Nanobody design against an Opitutus terrae response regulator receiver protein

The starting design was a 113-residue nanobody modelled against a response regulator receiver protein from Opitutus terrae. All structures and binding outcomes described here were computed, not measured.

Target sequence: MKPAQPAPAAETQKSAVLLIDDEKPLLDVFTTALEPFYEVTTATSAREAEFILHKKAFKVVVADHLMPGGNGMNFLVRAREEYPHMQRILVTGYMKPEMLMRSVNEAALFRYLLKPVSLPELLKVIQEAVKVHDTAAAATR

Starting nanobody: DVQLVESGGGLVQPGGSLRLSCAASESLSNIFMVAWYRQGPGEQRELVAVITSSGLKGYADSVKGRFTISRDNAKNMVYLLMSNLRPEDTAVYYCNRFNEPPWGQGTQVTVSS

The predicted pose of the binder on its target:
């Protein structure tokens, strides 16, 4: 009666998720936890992520705020403009009121997560983001 | 699915105060973020204030110092206390949780002498 909300079992293809963080060991931990449920792609910079996004569609992106070649908030603001249906999640060590307003007003973030990020929280947030993406896609069809 | 219902709008004179309410259909601790938006006549919808589940608050520059957002988890309510109201604050006010459809009916605030 109180369902845990894993990725939908009816689909034969896992939902695609992009993780962006310059710390490879952290990406490896997250990838291992997410791979049972999602098709995970990783990038270690905004530039690498932009290259990947030109080649492949994703339902959800999770971007660390501090990364080489530009900050994650700025990346997600651009991603909103180019990939408006992809759900955007920011990971950050700190959130100020001004950043919070940008997260809503400019980036239209689905969520932000404060470090340290627990695996259960990340899984739950990604699951919720995929649901929002899929609901919006169904309405468009 | 979470529903957010706005109420508390009305007619008020310039300089007056009004408190808007946003009732949530589920526990606020499960709702990461609630924001108030407004849309004036012929204008685009704009973000007014936001509050997170941790109590972090943000405000648009146009309302800083005059509006206060707050939450009451026991009542599943988010409030927008509007003080020193100006005619420019006239709008339909909406609460929503991810800047995403569907939007509620909103609550009309009219600031007029």
């Amino acid at each position: 009666m109180k369902p845990a909300q894993p990725a939908p079992a009816a689909e034969t293809q896992k939902s695609a998720v992009l993780l962006i963080d310059d710390e490879k060991p952290l990406l490896d931990v997250f990838t291992t936890a997410l791979e049972p449920f999602y098709e995970v792609t990783t990038a270690t910079s905004a530039r690498e992520a932009e290259f990947i996004l030109h080649k492949k569609a994703f339902k959800v992106v999770v971007a660390d705020h501090l990364m080489p070649g530009g900050n994650g908030m700025n990346f997600l603001v651009r991603a909103r403009e180019e990939y408006p249906h992809m759900q955007r999640i920011l990971v950050t060590g700190y959130m100020k009121p001004e950043m919070l307003m940008r997260s809503v007003n400019e980036a239209a973030l689905f969520r932000y997560l404060l470090k340290p990020v627990s695996l259960p929280e990340l899984l739950k947030v990604i699951q919720e983001a995929v649901k929002v993406h899929d609901t919006a896609a169904a309405a468009t069809r | 699915d979470v529903q957010l219902v706005e109420s508390g709008g009305g007619l008020v004179q310039p300089g007056g105060s009004l408190r808007l309410s946003c009732a949530a259909s589920e526990s606020l601790s499960n709702i990461f973020m609630v924001a108030w938006y407004r849309q004036g006549p012929g204008e685009q919808r704009e973000l007014v204030a936001v509050i997170t589940s941790s109590g972090l608050k943000g405000y648009a520059d146009s309302v800083k110092g005059r509006f206060t957002i707050s939450r009451d988890n026991a009542k599943n309510m988010v409030y927008l206390l509007m003080s020193n109201l100006r005619p420019e604050d006239t709008a339909v006010y909406y609460c929503n949780r991810f800047n995403e459809p569907p939007w509620g009916q909103g609550t009309q605030v009219t600031v007029s002498s």

Numbering runs sequentially along each chain, not by an antibody scheme. The nanobody sat on a largely hydrophobic patch of helix, loop and strand. In CDR1, F32 lay against target R111 and Y112, and M33 against target V104. Framework L47 covered target M101, V104 and N105. In CDR2, V50, T52 and L56 gathered around target L100, with T52 also reaching target Y112 and L56 reaching target M95 and P97. In CDR3, F98 rested on target F110.

All mutations were in the binder, and each round was compared with the parent, the best design up to that point.

Round 1. With F32V in place, predicted binding fell sharply. F32 had lain against the target strand at R111 and Y112, and the variant could not be placed reliably. Valine probably lacked the reach and flat face that suit an arginine and a tyrosine.

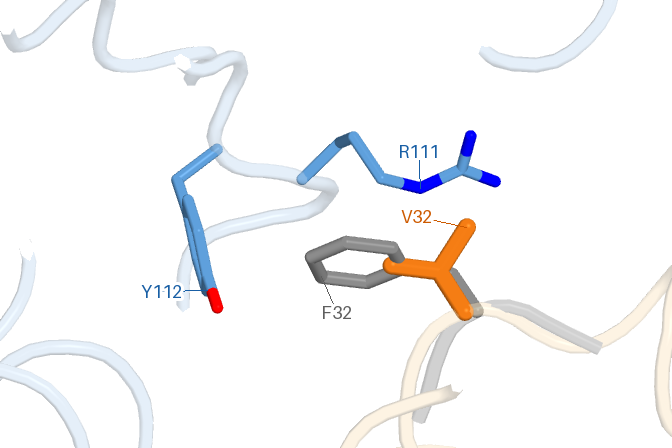
F32V laid onto the parent's pose near target R111 and Y112, with the old side chain gray, the new one orange and target residues blue. Here and below, any dashes link polar atoms that lie close in one sampled model; a bond that most other predictions lack is treated as absent in the text.

Round 2. Carrying M33V+G58Y+Y59T, the binder was expected to attach less firmly. In the parent, M33 met target V104, while CDR2 residues G58 and Y59 only grazed the helix around target M101. No dependable pose emerged, and the loss could not be assigned to one mutation.

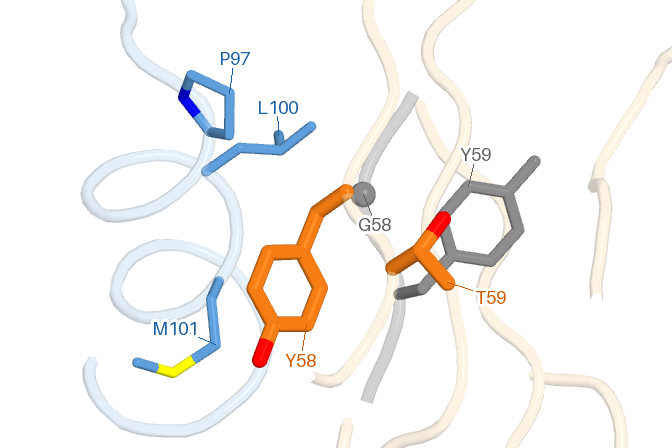
G58Y and Y59T with target P97, L100 and M101.

Round 3. The F98A variant was predicted to bind far better and became the parent. The phenylalanine had rested on target F110, whereas the alanine sat against target V104. The ring may have crowded the interface, with a methyl group letting CDR3 settle closer to the helix.

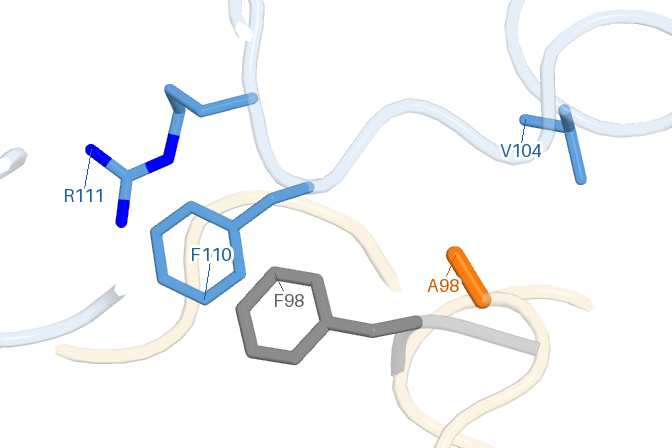
F98A with target V104, F110 and R111.

Round 4. For G58Y, the computed effect on binding was unfavorable. Tyrosine packed against target P97 and M101, which glycine had only brushed, and binder M33, V50 and A98 gained contacts. However, L47 lost target V104 and L56 lost target P97. The added bulk apparently shifted the binder into a poorer fit.

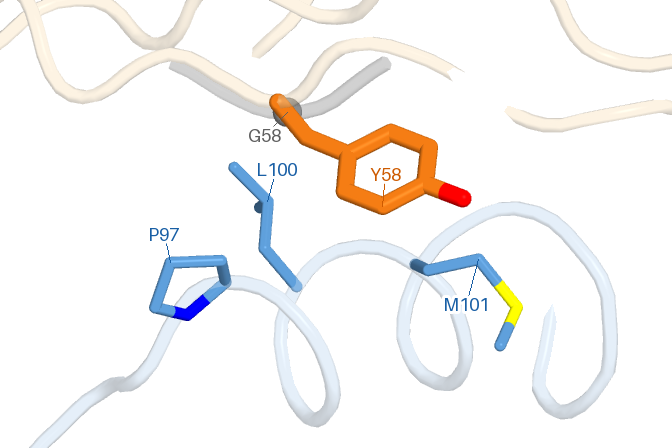
G58Y with target P97, L100 and M101.

Round 5. With T52A+K57N+E100R, predicted binding rose, and this variant became the parent. A52 kept target Y112 but gave up target L100, and V50 picked up target V104. Position 57 remained at the fringe. In CDR3, R100 lay against target F110, which glutamate had hardly reached, despite the nearby like charge of target R111. This round alone could not divide the credit.

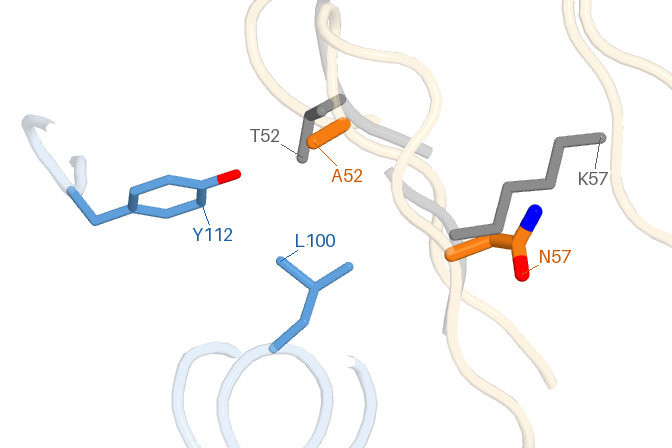
T52A and K57N with target L100 and Y112.

Round 6. Carrying A52P+G58R+N99D, the binder was expected to attach much less firmly. It had no credible pose. In the parent, A52 met target Y112, G58 skimmed the helix, and N99 hydrogen-bonded to the backbone of target V104. A constrained CDR2, added bulk or a disrupted hydrogen bond could each have been responsible.

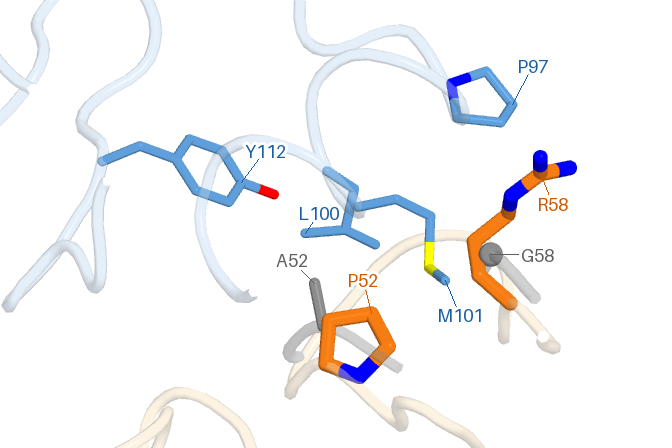
G58R and A52P with target P97, L100, M101 and Y112.

Round 7. The M33L variant was predicted to bind about as well, and the parent was retained. Leucine made only light contact with target L100 and V104, where methionine had packed on V104. A nonpolar side chain of similar size seemed sufficient here.

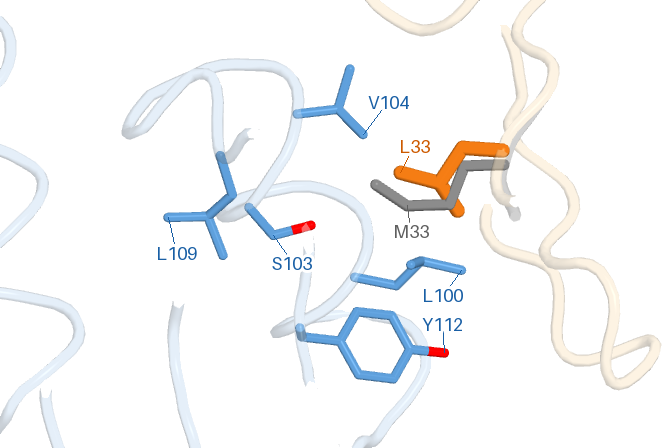
M33L with target L100, S103, V104, L109 and Y112.

Round 8. For V50N+N57F+Y59W, the prediction was strongly unfavorable. N50 stayed against target L100 and hydrogen-bonded to its backbone, but lost target V104. Binder M33 also reached target L100, while F57 and W59 remained peripheral. An amide in a hydrophobic spot was a plausible cost, though it was not tested alone.

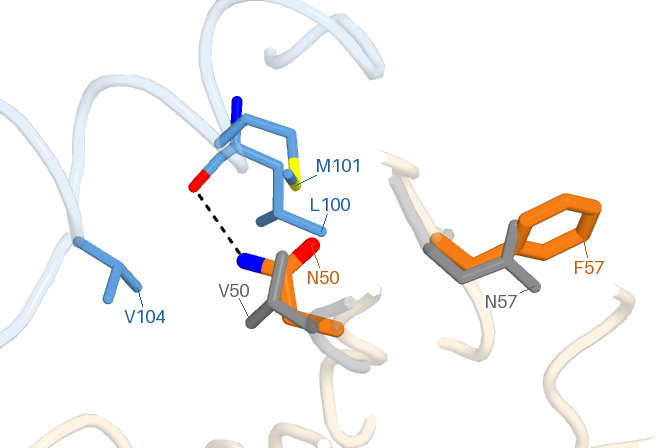
V50N and N57F with target L100, M101 and V104.

Round 9. With N57F alone, modelled binding fell. Both side chains only skirted target P97 and L100, so the contacts did not explain the loss. The drop was smaller than in round 8, suggesting that V50N, Y59W or both had added to that one.

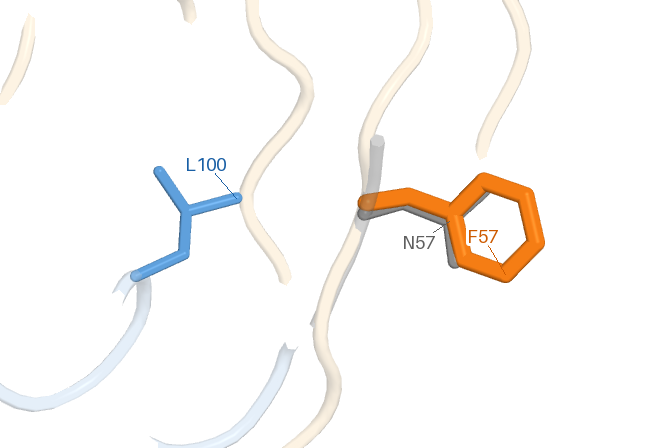
N57F with target L100.

Round 10. Carrying M33W+V50W+R100L, the binder was expected to hold far less firmly. No reliable complex was obtained. M33 and V50 had both met target V104, and tryptophans may have overfilled that space. The arginine that lay on target F110 was replaced too, so the cause remained open.

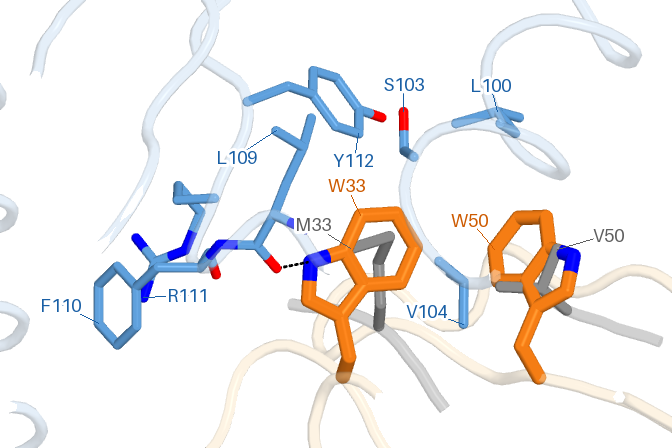
M33W and V50W with target L100, S103, V104 and L109 through Y112.

Round 11. The R100E variant was predicted to bind worse. This reversal of one round 5 mutation lost the packing on target F110, and glutamate found no lasting partner, even with positive target R111 nearby. Arginine's flat, charged end against the aromatic ring probably outweighed any repulsion and supplied part of the earlier gain.

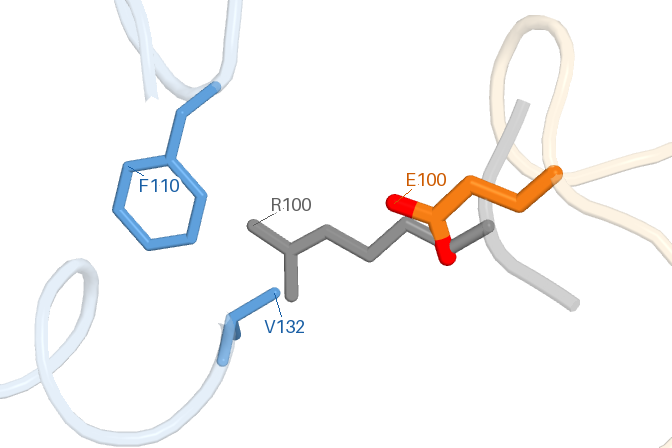
R100E with target F110 and V132.

Round 12. For M33K, the computed effect was strongly unfavorable. Lysine preserved the contact with target V104 and added a hydrogen bond to the backbone of target L109. Since leucine had been tolerated, the likely cost was burying a charge among nonpolar residues, which the new bond did not repay.

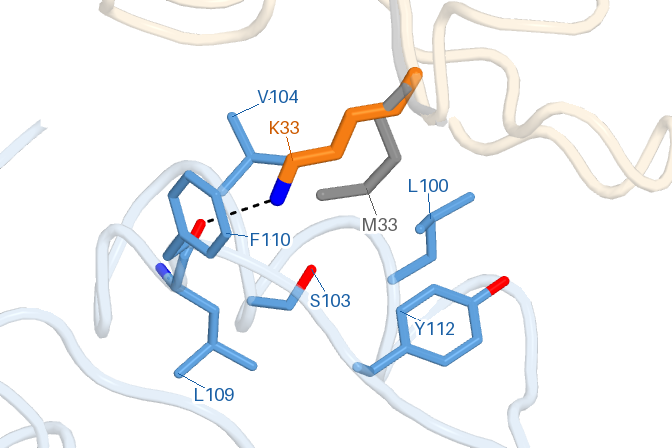
M33K with target L100, S103, V104, L109, F110 and Y112.

Round 13. With F32R in place, predicted binding dropped steeply. The ring against target R111 and Y112 was gone, and no trustworthy pose remained. Repulsion from target R111 may have contributed, but valine had also fared badly, pointing to loss of the ring as the shared cause.

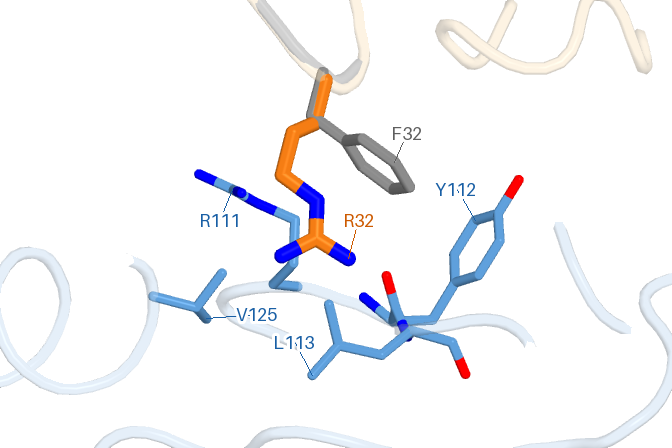
F32R laid onto the parent's pose, with target R111, Y112, L113 and V125.

Round 14. Carrying N57G+Y59D+R100K, the binder was expected to attach less firmly. Positions 57 and 59 stayed marginal, and A52 regained target L100, but K100 only brushed target F110. This suggested that positive charge alone could not replace arginine's shape, although the accompanying mutations left that uncertain.

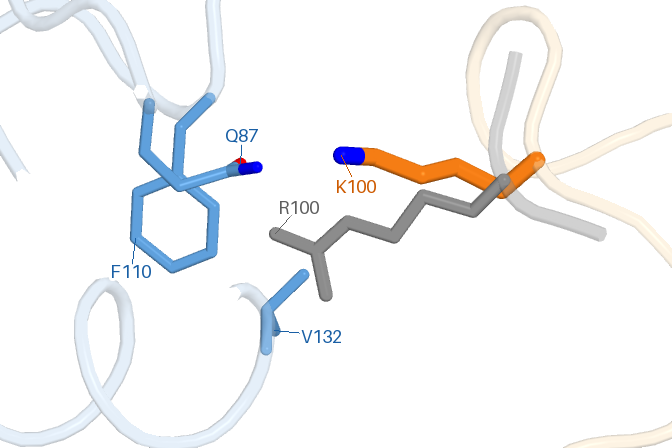
R100K with target Q87, F110 and V132.

Round 15. The A52I+N57A+A98Y variant was predicted to bind far worse. It could not be positioned with confidence. Larger side chains had replaced the alanines facing target Y112 and V104, while position 57 had been peripheral. Renewed crowding at 98 would agree with round 3, but was not isolated.

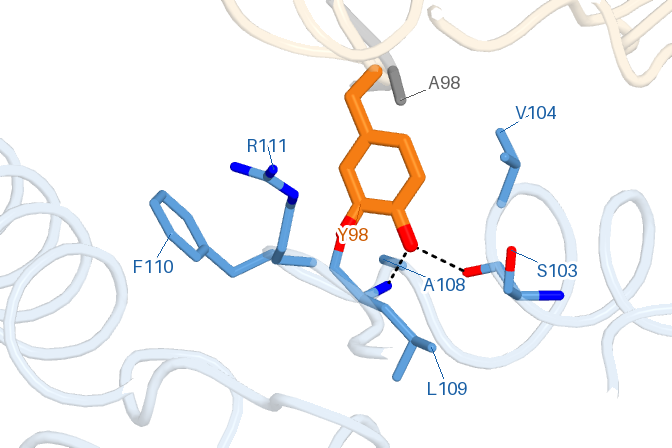
A98Y with target S103, V104 and A108 through R111.

Round 16. For G58A+R100E+P101R, the prediction was strongly unfavorable. The model gave no convincing pose. R100E alone had caused a milder loss, so the other mutations probably added to it. G58 had lain close to target P97, L100 and M101, whereas binder P101 had no stable contact and could have mattered through loop shape.

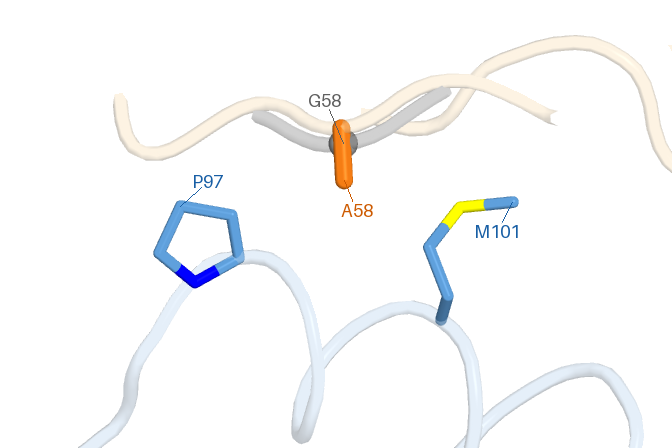
G58A laid onto the parent's pose, with target P97 and M101.

The best design came from round 5 and carried T52A+K57N+F98A+E100R. It had a confidently modelled interface and was predicted to bind far better than the start.

Final nanobody: DVQLVESGGGLVQPGGSLRLSCAASESLSNIFMVAWYRQGPGEQRELVAVIASSGLNGYADSVKGRFTISRDNAKNMVYLLMSNLRPEDTAVYYCNRANRPPWGQGTQVTVSS

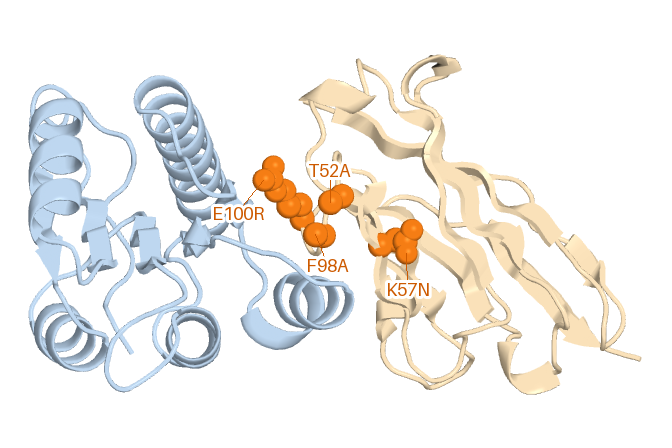
The final complex, with the target pale blue, the binder pale orange and side chains that differ from the start shown as orange spheres.

Overall, the predictions favored close, mostly nonpolar coverage of the target helix around L100, M101 and V104. Binder L47, V50 and L56 supplied this, along with methionine or leucine at 33, alanine at 98 and a hydrogen bond from N99 to the target backbone. On the adjoining strand and loop, they favored phenylalanine at binder position 32 against target R111 and Y112, and arginine at binder position 100 against target F110. Alanine at 52 fitted beside target Y112, though its own contribution was never separated.

The predictions argued against losing the ring at binder position 32, placing lysine at 33, returning to glutamate at 100, or putting aromatic bulk at 57, 58 or 98. Extra contacts and hydrogen bonds were no guarantee of better predicted binding when they came with a shifted pose or a polar group in the hydrophobic patch.